Q: The target is a DUF2789 domain-containing protein, with this sequence: MDLPNPSLTGLFDQLGLDSDEASIQKFIAEHQLDQDTKLIDAPFWSDQQRSFLKEELHSDAEWAPIVDELNVALHPQA

The starting binder is a nanobody, numbered sequentially: QVQLQESGGGLVQAGGSLRLSCAASGTISGISGTGWYRQAPGKEREFVATITSSGYILYADSVKGRFTISRDNAKNTVYLQMNSLKPEDTAVYYCAVRIRVGVGGYDFDIYWGQGTQVTVSS

Predicted structure:
């Protein structure tokens, strides 16, 4: 599978989520994680989404910064 | 290796404004996001605002519409413009950067500045 150029919109597309700016903002606001919950362990991922993050994006150096940004956005509490 | 220097705190009357700065130096590659946090006496540290490396911005509900986070990449500096300040905004404000650890970006370390006092008198 060839991944598209990395972006937050592209990440949401790959996860099967609505990827317009308003939908991304809503997702982030509704799925905040406490500091002890790692991104990959979040309960709201489907098995397919979790597997995609763990297997496909984990090894892709171009996507790592995008996943990092989602991770930061979902962990507002320190 | 990353070093953070906050500045801009002080004493201000309610309704006033302050602009906080967080200048990053040293090993600054790999920063995924920069945020502001605050801690009032007797309370837990709370999130105020963050800006990610691509420019996504998130605010705590208590400061939306009053505070603005921004970044000057040429100076490696993140700002927090605080308007319409209230006595309940009184706290030590900390800058923090998040740097990815490990492969895949699923964890990060947090590096904190020393803090700058903001005091809002009524």

A: All structures and outcomes here are model predictions, untested by experiment.

Q: The first candidate makes two binder edits, I57H and G104E. Do they reduce predicted affinity for the target?

A: No, they raise it. In CDR2, I57 has no lasting contact, and H57 only grazes target D2. In CDR3, G104 brushes target H58, while E104 has no consistent partner. These contacts don't explain the gain or say which edit supplies it. This candidate becomes the reference, the best design so far, on which the next edits are made.

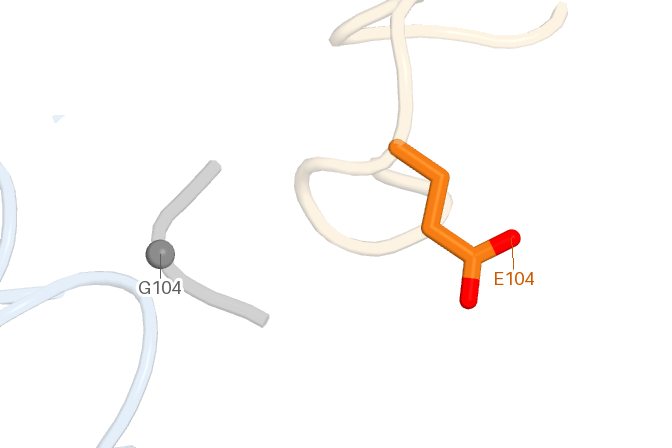
G104E with the old binder laid onto the new pose, old side chain gray and new orange; target residues, blue in close-ups, are too distant to appear. Only one of the repeated predictions is pictured each time, with dashes for its possible hydrogen bonds; the text counts only contacts that most of the models share.

Q: Is binding lost with S54A and Y56N, both in CDR2?

A: Yes, predicted binding declines, and the binder cannot be placed reliably. S54 hydrogen-bonds to target E69 through both backbone and side chain, while Y56 rests against target L8, I28 and A73. Removing a hydroxyl and a large ring could each matter. Neither edit is kept.

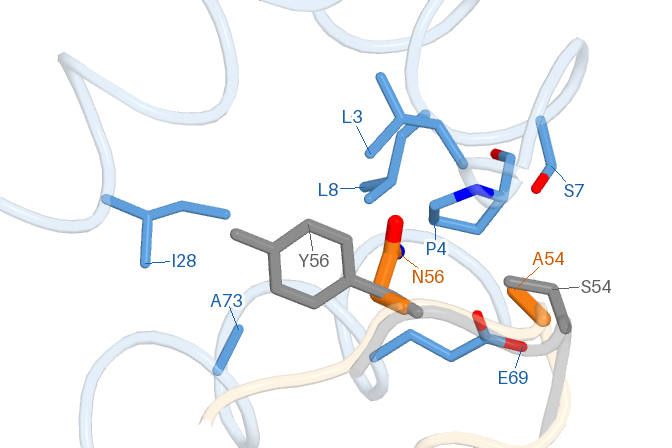
S54A and Y56N laid onto the earlier pose, near target L8, I28 and E69.

Q: Does T52I, also in CDR2, make this a weaker binder?

A: No, a stronger one in the model. T52 hydrogen-bonds to target E69 and touches E69 and V72. Isoleucine gives up the bond but keeps both contacts and adds A73, suggesting that nonpolar bulk suits this helix face. Binder Y56 trades target A73 for E21 and Q25, and the backbone of binder H57 now bonds to Q25. I52 joins the reference.

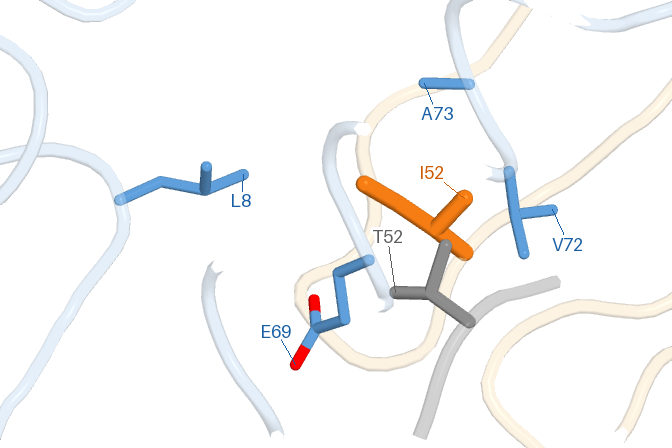
T52I beside target E69, V72 and A73.

Q: Is the H57N candidate stronger or weaker than the reference?

A: Weaker, by prediction. The backbone hydrogen bond to target Q25 disappears, and asparagine finds no regular partner. Nearby, binder Y56 loses target I28 and binder S53 loses E69. Any residue here could offer that backbone bond, so histidine may help by positioning the loop. It stays.

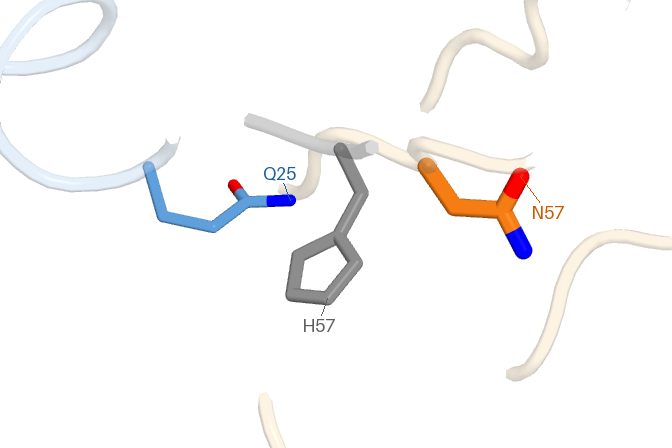
H57N beside target Q25.

Q: Would you expect I52Y to help the binder engage the target?

A: No, it should hinder engagement greatly, and no dependable pose emerges. Isoleucine sits against target E69, V72 and A73, where tyrosine's long, rigid ring probably lacks room. The reference keeps I52.

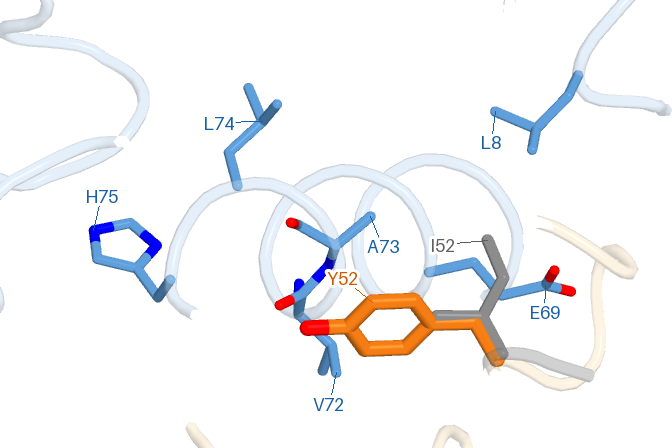
I52Y laid onto the earlier pose, near target E69, V72 and A73.

Q: Does Y56K reduce the binder's affinity?

A: Yes, predicted affinity falls sharply, leaving the binding position uncertain. The tyrosine covers target L8, E21, I24, Q25 and I28. Despite the acidic E21, much of this patch is hydrophobic, and a slender, charged lysine is probably a poor substitute for a broad ring. The edit is dropped.

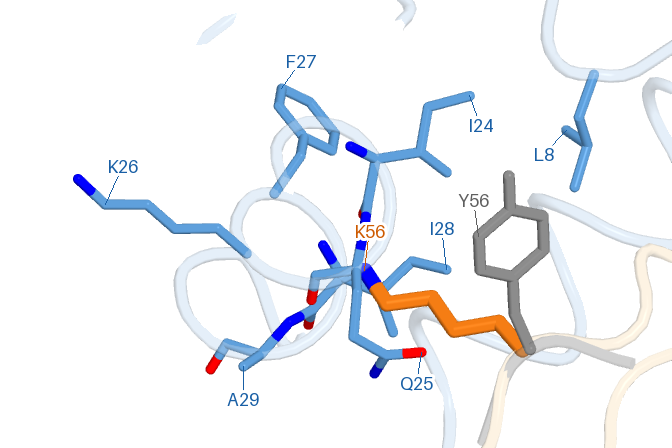
Y56K laid onto the earlier pose, near target L8, I24, Q25 and I28.

Q: Is binding lost with G33R, in CDR1?

A: Yes, the modelled loss is large, with no trustworthy pose. G33 just grazes target V72. Glycine has no side chain, so it may be what lets the loop come this close, whereas arginine needs considerable space. G33 stays.

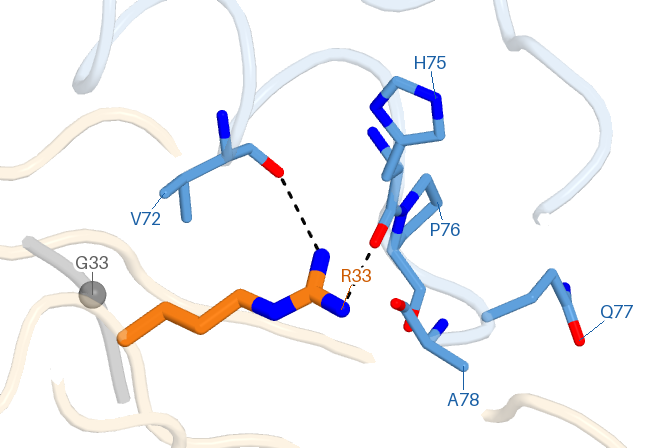
G33R near target V72, H75 and P76.

Q: Does H57I, which restores the starting residue, make this a weaker binder?

A: Yes, far weaker in the prediction. The reference has its backbone bond to target Q25, while the isoleucine version has no convincing placement. This isolates histidine's value in the present design, though the one bond doesn't explain so large a drop. H57 remains.

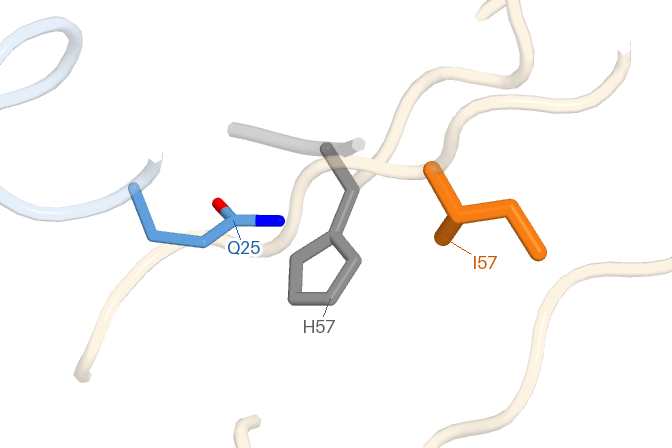
H57I beside target Q25.

Q: Is the Y56F candidate stronger or weaker than the reference?

A: Neither, it is predicted to be about on par. Phenylalanine covers the same target residues, L8, E21, I24, Q25 and I28, so the ring appears to matter more than the hydroxyl. A backbone bond from binder V103 to target H58 vanishes without evident cost. The reference retains tyrosine.

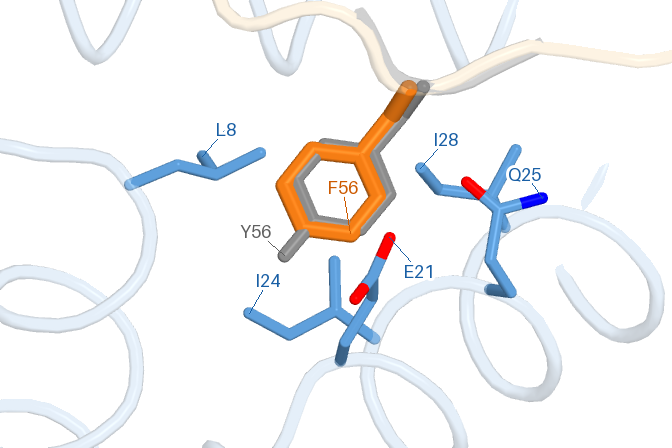
Y56F against target L8, E21, I24, Q25 and I28.

Q: Would you expect I52F together with R100V to help engagement?

A: No, the pair should hinder it severely, and the pose becomes unreliable. Phenylalanine may crowd target E69, V72 and A73, as tyrosine seems to. In CDR3, valine cannot replace R100's salt bridge to target D68. Either edit could be responsible, and both are discarded.

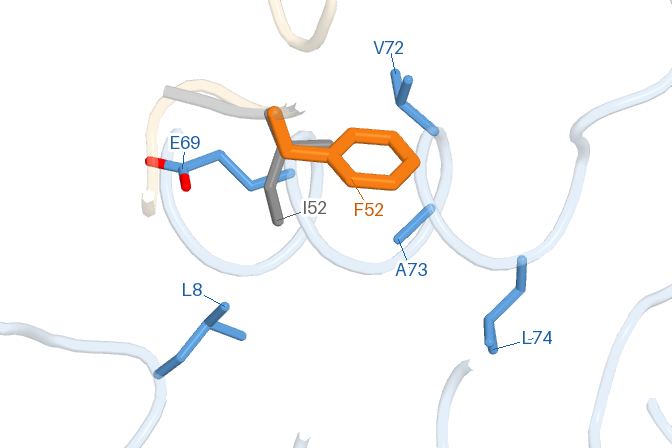
I52F laid onto the earlier pose, near target E69, V72 and A73.

Q: Do I52V and I110L reduce affinity?

A: Yes, they reduce computed affinity. Valine, one carbon shorter, still touches target E69 and V72 but misses A73, and binder H57 loses its bond to Q25. In CDR3, leucine meets target A78 just as I110 does. The contacts point toward position 52, but the pairing leaves that unproven. Neither is carried forward.

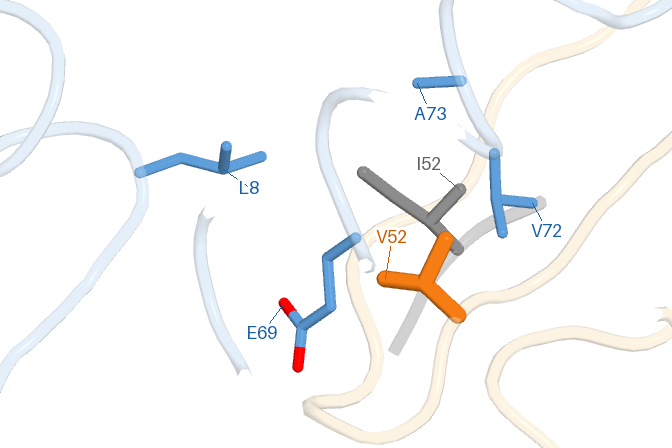
I52V beside target E69, V72 and A73.

Q: Is binding lost with Y56L?

A: Yes, modelled binding declines. Leucine keeps target L8 and Q25 but no longer reaches E21, I24 or I28. Binder L58 also shifts, leaving target A29, Q32 and P76 for I28 and A73. Hydrophobicity alone seems insufficient without a ring's breadth, and Y56 stays.

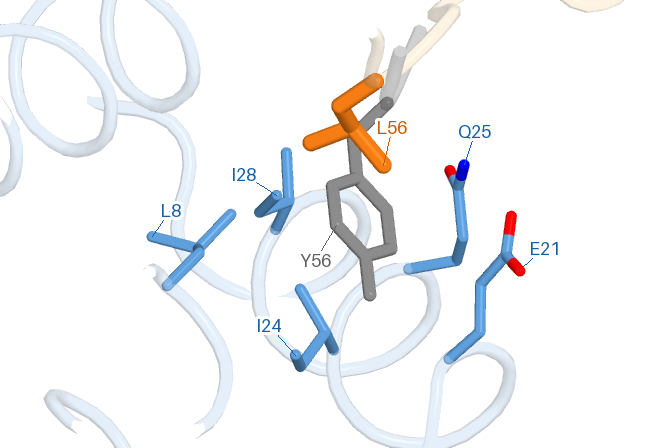
Y56L among target L8, E21, I24, Q25 and I28.

Q: Does L58H, in the binder's CDR2, make it a weaker binder?

A: No, a stronger one, as predicted. Leucine touches target A29, Q32 and P76. Histidine concentrates on Q32, lying against it and adding a hydrogen bond, which plausibly suits that polar amide better. Binder R100 also picks up target P65. The edit enters the reference.

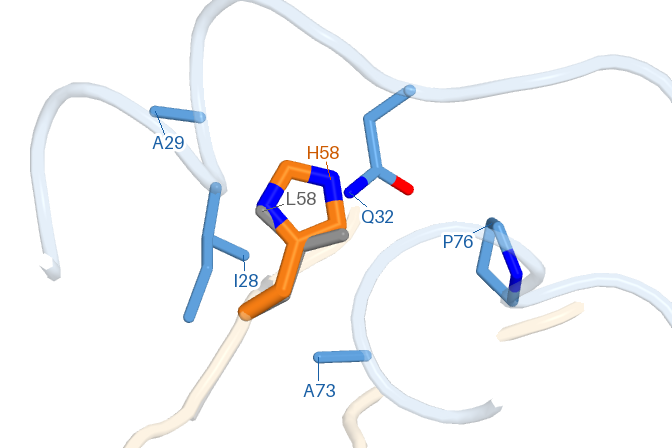
L58H near target A29, Q32 and P76.

Q: Is the E104G candidate, with the starting glycine back, stronger or weaker?

A: Neither, the two are about level in the model. Glutamate only brushes target H58, and glycine only brushes target L57. This position seems to contribute little, which suggests that I57H supplies the first candidate's gain. The reference keeps E104.

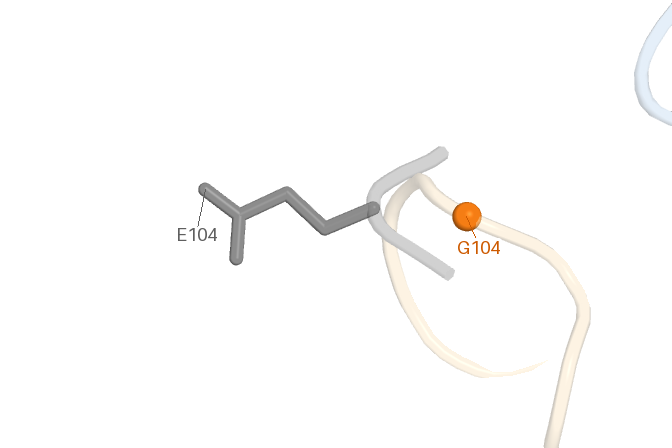
E104G, with no target residue close enough to be drawn.

Q: Would you expect G33R to help on this updated reference?

A: No, it should again hinder engagement greatly. Glycine still lies just at target V72, and arginine again leaves the pose unresolved. The likely shortage of room persists with histidine at binder position 58, so glycine stays.

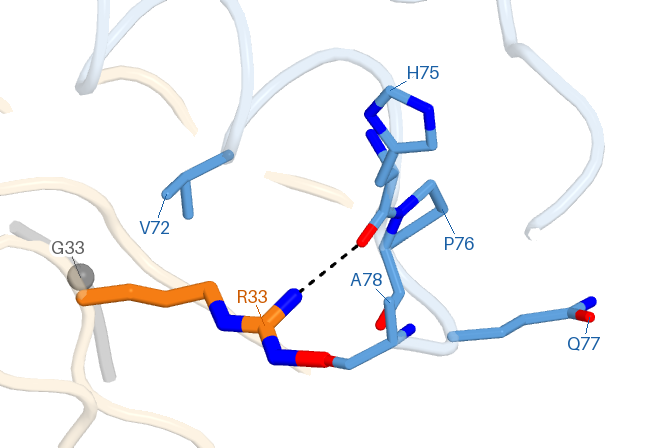
G33R near target V72, H75, P76 and Q77.

Q: Does G105L, in CDR3, reduce affinity?

A: No, it leaves predicted affinity about as is. Glycine has no consistent contact, while leucine leans on target H58. An extra contact evidently need not bring a gain, perhaps because this stretch of loop is peripheral. The edit is not adopted.

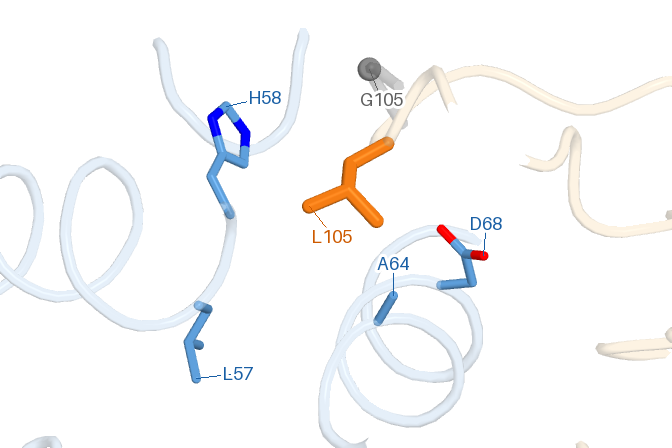
G105L near target L57 and H58.

Q: Is binding lost with Y106N, next along CDR3?

A: No, the prediction is a gain. Tyrosine lies against target H58, V67 and N71, bonding to N71 through its backbone. Asparagine instead touches target K38 and hydrogen-bonds to N71 with its side chain. A compact amide may suit these polar neighbors better, even though binder R98 loses bonds to the backbone of target P76 and Q77. N106 joins the reference.

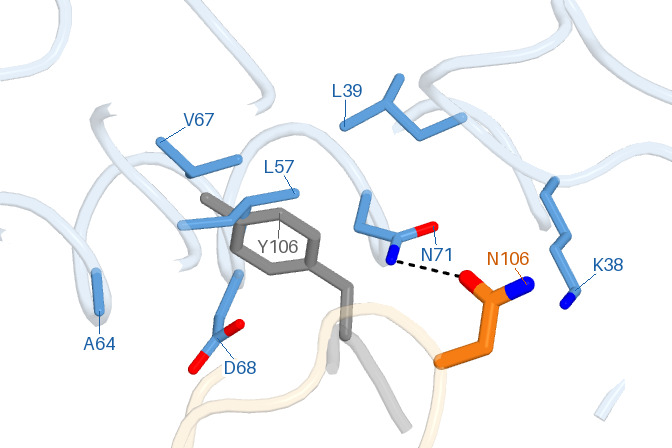
Y106N near target K38, V67 and N71.

Q: Do G33Y and H57L make this a weaker binder?

A: Yes, much weaker by prediction, with no credible pose. Tyrosine adds bulk where G33 skirts target V72. Binder H57 by now rests against target Q25 and bonds to it through both backbone and side chain, and leucine cannot supply the side-chain bond. Both edits echo earlier losses, but their shares cannot be separated. Neither is kept.

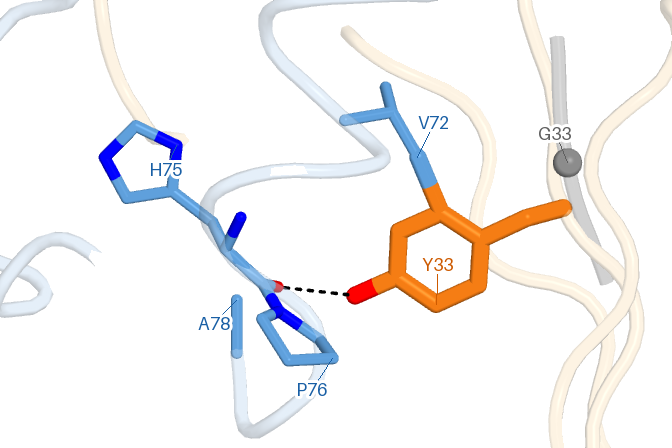
G33Y near target V72, H75 and P76.

Q: Is the candidate with binder edits H58Y and R98Y stronger or weaker than the reference?

A: Far weaker, the model predicts. Y58 keeps target I28 and gains A73, but gives up histidine's contact and hydrogen bond with Q32. In CDR3, Y98 still touches target V72 but lacks arginine's bonds to the backbone of V72 and H75. Binder H57 also loses its side-chain bond to Q25. Losing these polar links probably costs more than the rings add, though neither edit is isolated. The reference stands.

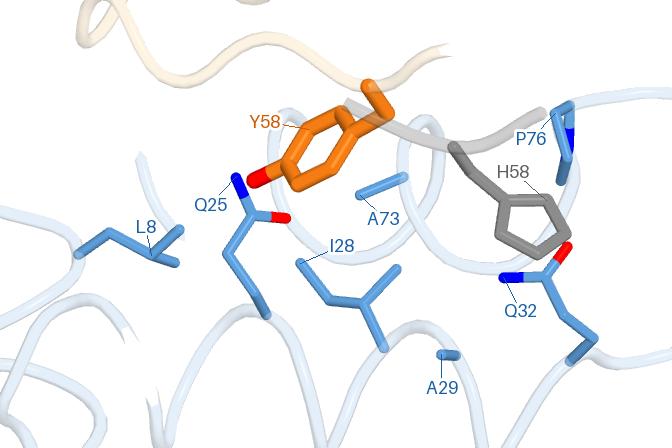
H58Y near target I28, Q32 and A73.

Q: Which design is best overall?

A: The reference carrying T52I, I57H, L58H, G104E and Y106N. It is predicted to bind far better than the start, with a confidently modelled interface.

Its sequence is: QVQLQESGGGLVQAGGSLRLSCAASGTISGISGTGWYRQAPGKEREFVATIISSGYHHYADSVKGRFTISRDNAKNTVYLQMNSLKPEDTAVYYCAVRIRVGVEGNDFDIYWGQGTQVTVSS

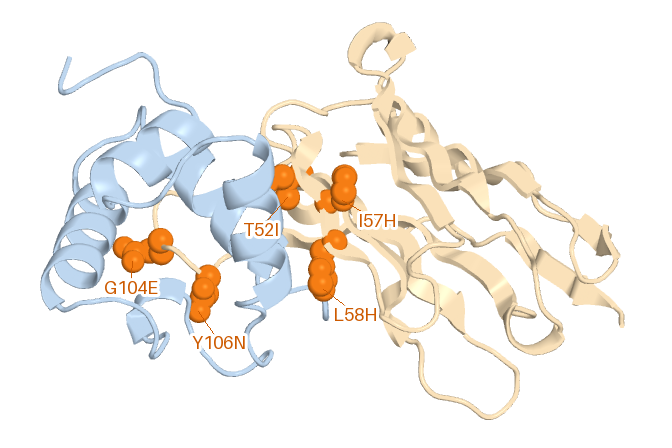
The final complex, target pale blue and binder pale orange, with side chains that differ from the start as orange spheres.

Q: What does this target want from a binder?

A: The predictions favor a closely fitted CDR2. Position 52 does best with isoleucine against target E69, V72 and A73. Position 56 wants an aromatic ring, tyrosine or phenylalanine, across target L8, E21, I24, Q25 and I28. Histidines at 57 and 58 provide hydrogen bonds to target Q25 and Q32. In CDR3, asparagine is preferred to tyrosine at 106, beside target K38 and N71.

Other contacts persist without being tested singly. Binder S54 bonds to target E69, R98 to the backbone of V72 and H75, and R100 forms a salt bridge with D68. Binder F108 lies against target D68, N71 and V72, while binder Y37, F47, I110 and W112 meet the target's tail at P76 and A78.

The predictions argue against replacing glycine 33 with a bulky residue, putting a ring at 52, removing the ring at 56, or exchanging the histidine at 57. Binder positions 104 and 105 appear tolerant, but the edits tried there offer little on their own.